# Nanobody design against an Arcicella response regulator

The target is a two-component system LytT family response regulator from Arcicella, possibly a single domain of it.

Target sequence: MSNLIAHRDALLTVDSKRNIALFIDRIIMLKGEGNYTLFHLRDGKAKMFAHCINTYEEILQAKGFLRVHKSFMVNPQYVIDYNSDDSKLVLQNNLTASVSRRRKGILKEV

Starting nanobody, numbered sequentially along the chain: EVQLVESGGGLVQAGGSLRLSCVASGITSNSINMAWYRQPPGNERDWVATILLGARTYADSVKGRFTVSRDNAKNTLYLQMNSLEPEDTATYYCWDARNRIWGQGTLVTVSS

None of these binders has been made or assayed, so all structures and effects on binding are predictions.

## CDR2 and the target's C-terminal end

The first step, L53->V in the binder's CDR2, leaves predicted binding essentially unchanged. Valine lies against target Y82 and L107 just as leucine does, so the shorter side chain seems sufficient. The starting design remains the baseline.

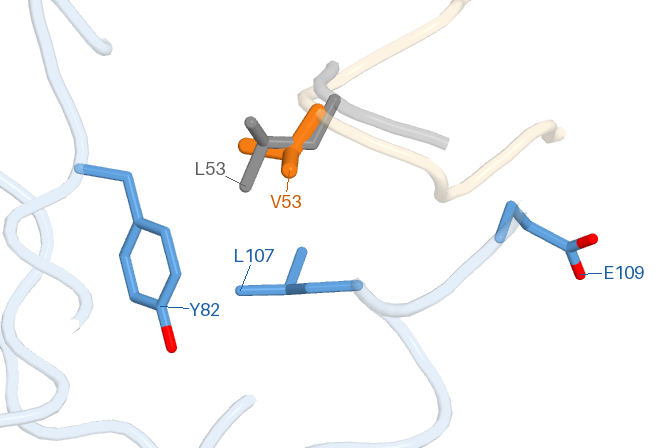
L53->V near target Y82, L107 and E109, with the old side chain gray, the new one orange and target residues blue. Throughout, dashed lines are the polar contacts of just the one model drawn; the text goes by what most predictions agree on, which may be fewer bonds.

Next door, G54->S also ranks about level with the baseline. Glycine's backbone hydrogen bond to the backbone of target L107 disappears, while serine touches target K108. The loss and gain may offset each other, and glycine stays.

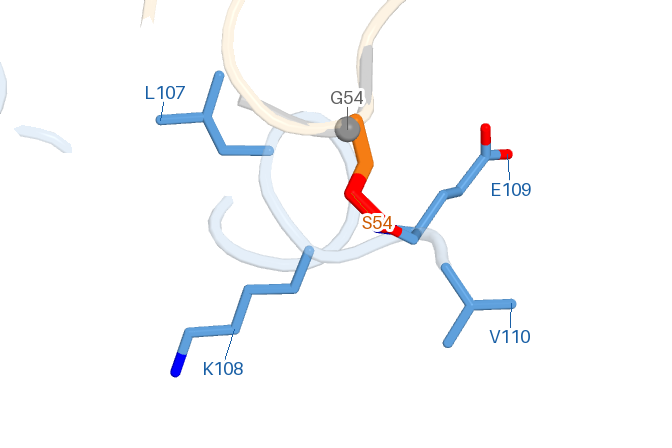
G54->S beside target L107, K108, E109 and V110.

With G54->K, predicted binding is improved. Lysine keeps the backbone bond to target L107 and also rests against K108, a combination neither glycine nor serine achieves. The binder settles a little differently, and its W95 gains a hydrogen bond to the backbone of target Q77. This design becomes the baseline.

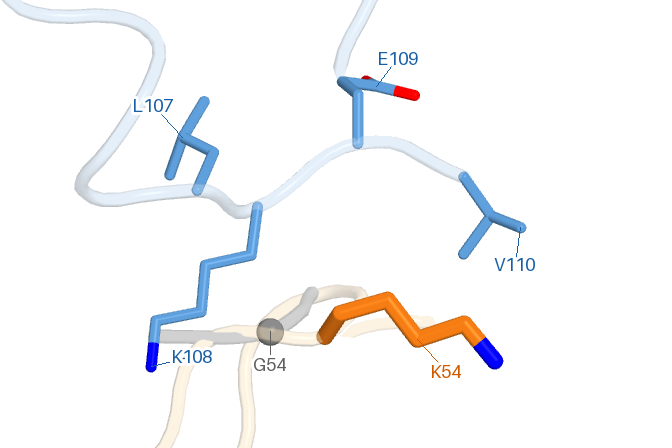
G54->K with target residues L107 through V110.

K54->L ranks far lower. Where lysine engages target L107 and K108, the leucine variant yields no reliable placement, so there are no contacts to interpret. A branched, hydrophobic side chain may suit this charged stretch poorly. K54 is retained.

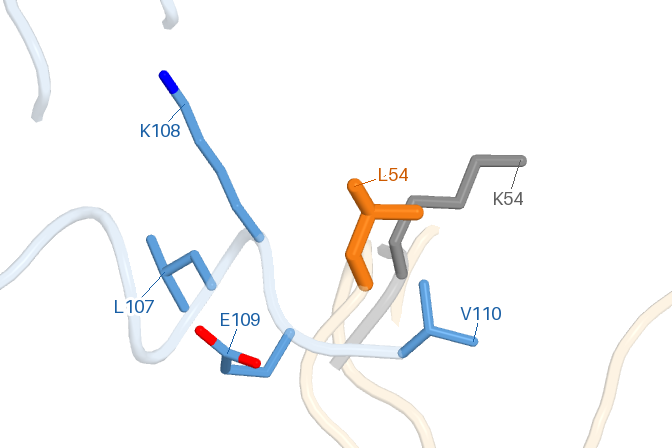
K54->L shown with target L107, K108, E109 and V110.

The paired changes A55->N and T57->L come out behind in the prediction. In the baseline, binder A55 touches target L107 and bonds to it backbone to backbone. Asparagine instead contacts target I106 and hydrogen-bonds to its backbone. L57 only grazes target G64, L66 and P76, much as threonine grazes L66. The binder moves, and K54 also loses its bond to L107. Disrupted backbone pairing is a plausible cause, though the changes cannot be separated, and both are dropped.

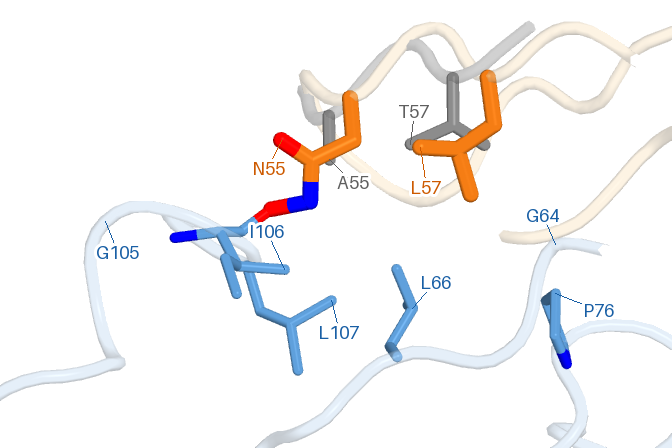
A55->N and T57->L among target G64, L66, P76, I106 and L107.

On its own, A55->Q reduces predicted binding. Glutamine reaches target I106 as well as L107, but alanine's backbone bond to L107 is gone. That bond appears to be worth more than the extra side-chain contact, and A55 stays.

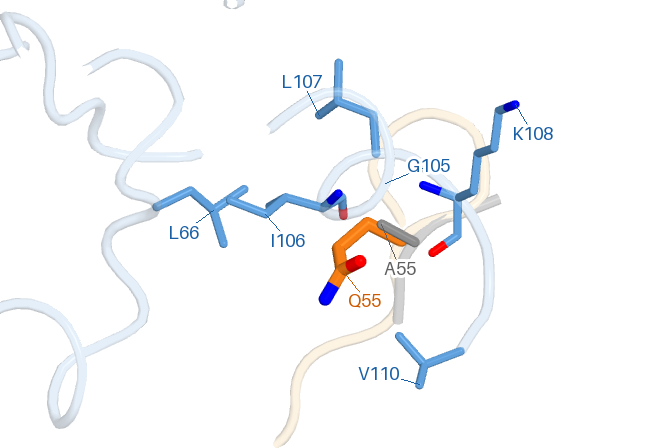
A55->Q near target L66, I106, L107 and K108.

## The loops facing target P76 to Y82

In CDR1, N33->S improves predicted binding by a large margin. Asparagine hydrogen-bonds to the backbone at target P76 and V79; serine keeps the P76 bond and nestles against V79. Elsewhere, binder I32 gains contact with V79, T50 with P76, and R98 hydrogen-bonds to the backbone of target I80. The smaller polar side chain probably lets the surrounding loops fit more closely. S33 joins K54 in the baseline.

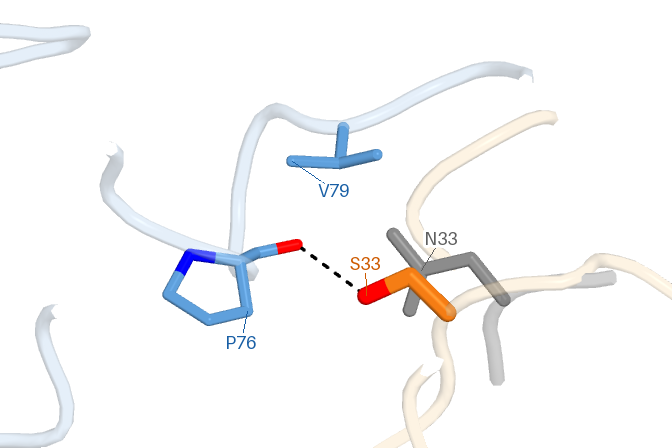
N33->S facing target P76 and V79.

Combining L52->F in CDR2 with R98->T in CDR3 ranks lower. Phenylalanine extends leucine's contacts with target V79 and L107 to L66, P76 and L89, but the binder adopts a different orientation. Threonine merely brushes target S84, giving up arginine's salt bridge to D81 and its bond to the I80 backbone. Broader hydrophobic contact may not repay those polar losses, although neither change is isolated. Neither is kept.

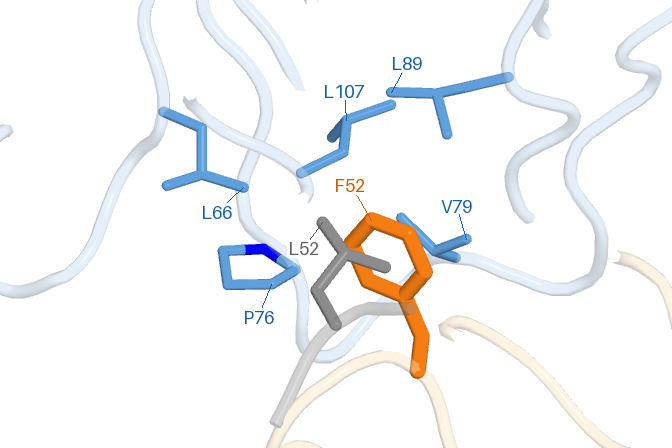
L52->F with target L66, P76, V79, L89 and L107.

Predicted binding is about unchanged after I32->V together with K54->G. Isoleucine spans target V79 to Y82, whereas valine touches only D81. Glycine retains the backbone bond to target L107 without touching K108, and binder L52 picks up target L66. Lysine's earlier advantage may depend on context, or the valine may compensate for its removal. The baseline stands.

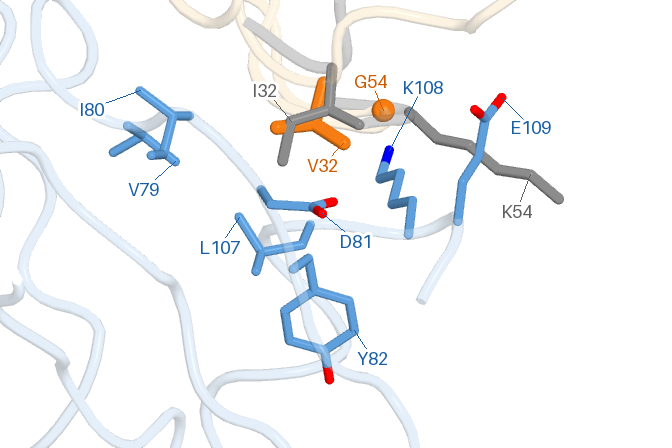
I32->V and K54->G with target V79 to Y82 and L107 to E109.

I32->P likewise ranks about the same. Proline keeps contact with target I80 and D81 but lets go of V79 and Y82, and binder L52 again reaches target L66. Isoleucine's full reach seems dispensable, but with no gain from the change, I32 stays.

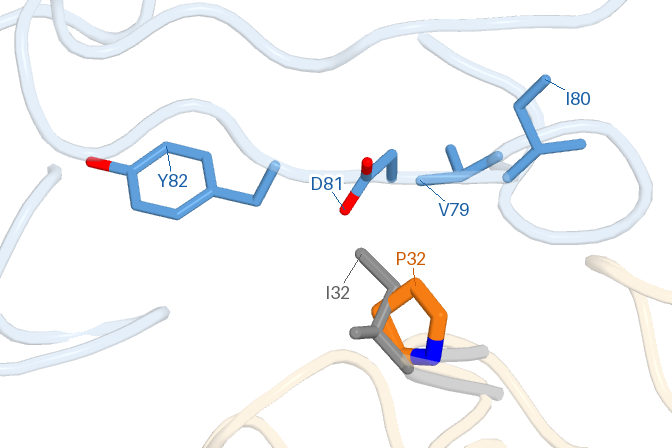
I32->P alongside target V79, I80, D81 and Y82.

## CDR3 and CDR2 across the binding face

The CDR3 change A97->H leaves predicted binding greatly reduced. Alanine sits lightly over target P76 to I80, while histidine presses against Q77 and hydrogen-bonds to its backbone. The binder shifts: W95 loses its hold on Q77, and S33 its contact with target V79. New contacts from binder K54 to target E109 and V110, and a backbone bond from A55 to target I106, do not rescue it. The ring probably crowds a spot suited to a small residue, so alanine remains.

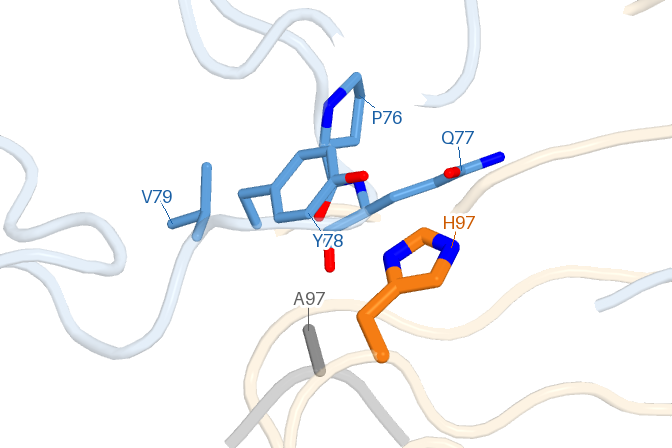
A97->H next to target P76, Q77, Y78 and V79.

Back in CDR2, L53->P comes out behind in the prediction. Proline touches target L107 and E109 in place of leucine's Y82 and L107. As the binder moves, S33 trades its backbone partner from target P76 to V79, and both I32 and S33 stop resting against V79. Proline's constrained backbone may reshape the loop unfavorably, and it is not carried forward.

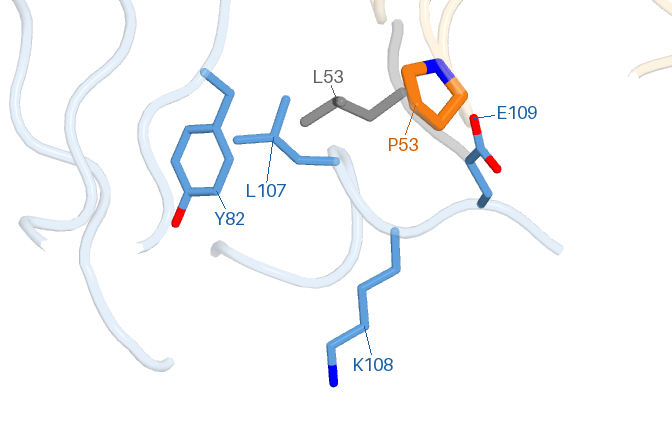
L53->P near target Y82, L107, K108 and E109.

A55->H with W95->L also ranks lower. Histidine meets target L66 and gives up alanine's contact and backbone bond with L107. Leucine finds no lasting partner, whereas tryptophan lies against target Q77 and bonds to its backbone. In the shifted complex, binder W47 reaches Q77 and T57 reaches P76, but I32 leaves V79 and I80. Either change could be responsible, though every larger residue tried at binder position 55 loses the L107 bond. Both are set aside.

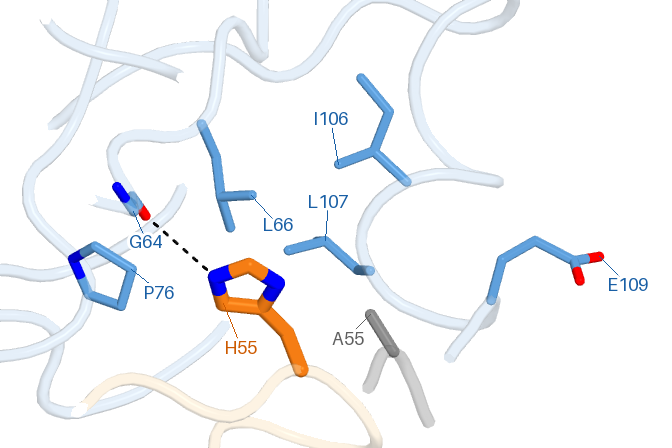
A55->H with target G64, L66, P76, I106, L107 and E109.

The pair L53->F and R100->P falls far behind in the prediction. Phenylalanine touches the same target residues as leucine, Y82 and L107. Proline makes no persistent contact, while arginine lies against target Q92 and hydrogen-bonds to it. That loss, or a stiffened CDR3, is a plausible explanation, but the phenylalanine cannot be cleared. The baseline keeps L53 and R100.

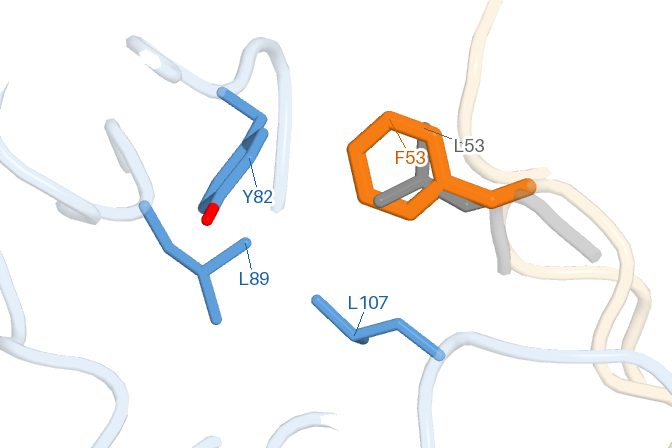
L53->F beside target Y82, L89 and L107.

Together, L53->D and T57->L improve predicted binding. Aspartate abandons leucine's contacts with target Y82 and L107 and only skims D81 and V110. L57 now lies against L107, where threonine has only a faint contact with target L66. The binder repositions: S33 bonds to the target's V79 backbone and touches I80, Y37 bonds to the Q77 backbone, and I32 releases V79, I80 and D81. Hydrophobic cover for L107 seems to pass from binder position 53 to 57. Since T57->L also appears in a lower-ranked pair, the credit belongs to the combination, which becomes the baseline.

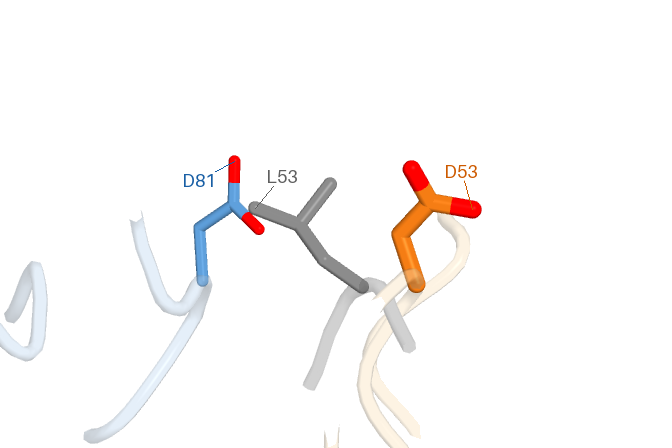
L53->D near target D81, with the old binder superimposed on the new pose.

L52->V with R56->D reduces predicted binding. In this baseline, binder L52 spans target V79 to Y82, but valine reaches only D81. Aspartate preserves arginine's backbone bond to target K108 and loses its contact with V110, while binder R100 gains contact with target Q92. Shortening these side chains probably thins the interface, and the charge reversal may also matter. Neither change is adopted.

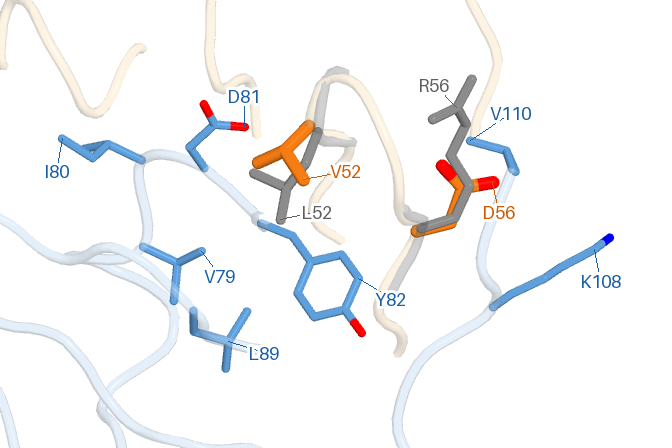
L52->V and R56->D with target V79 to Y82, L89, K108 and V110.

## The assembled interface

The best design carries N33->S, L53->D, G54->K and T57->L. It ranks far higher than the start, and its interface is predicted with confidence.

Final sequence: EVQLVESGGGLVQAGGSLRLSCVASGITSNSISMAWYRQPPGNERDWVATILDKARLYADSVKGRFTVSRDNAKNTLYLQMNSLEPEDTATYYCWDARNRIWGQGTLVTVSS

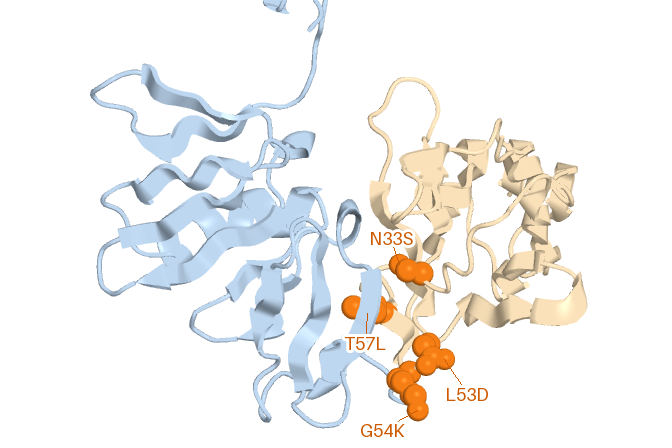
The whole final complex, with the target pale blue, the binder pale orange and side chains that differ from the start as orange spheres.

The predictions favor a close fit along target P76 to Y82, with hydrogen bonds to its backbone. A small polar serine at binder position 33 bonds to V79, aromatic Y37 and W95 engage Q77, and L52 supplies a hydrophobic side chain long enough to span V79 to Y82. In the framework, W47 covers target L66 and P76, and E44 forms a salt bridge with target K63. In CDR3, R98 rests against target I80, while R100 and the backbone of a small A97 bond to target Q92.

At the target's C-terminal end, the predictions favor backbone pairing with CDR2 and hydrophobic cover for L107. In the final model, binder K54 pairs with V110, R56 pairs with K108, and L57 supplies the cover in a design that has aspartate at 53. A55 stays small and touches target Y82. Binder position 32 appears tolerant.

The predictions disfavor leucine at binder position 54, proline at 53, and larger side chains at 55 or 97. Replacing W95, R98 or R100, or shortening L52 and R56, also looks unpromising, though that evidence comes only from paired changes.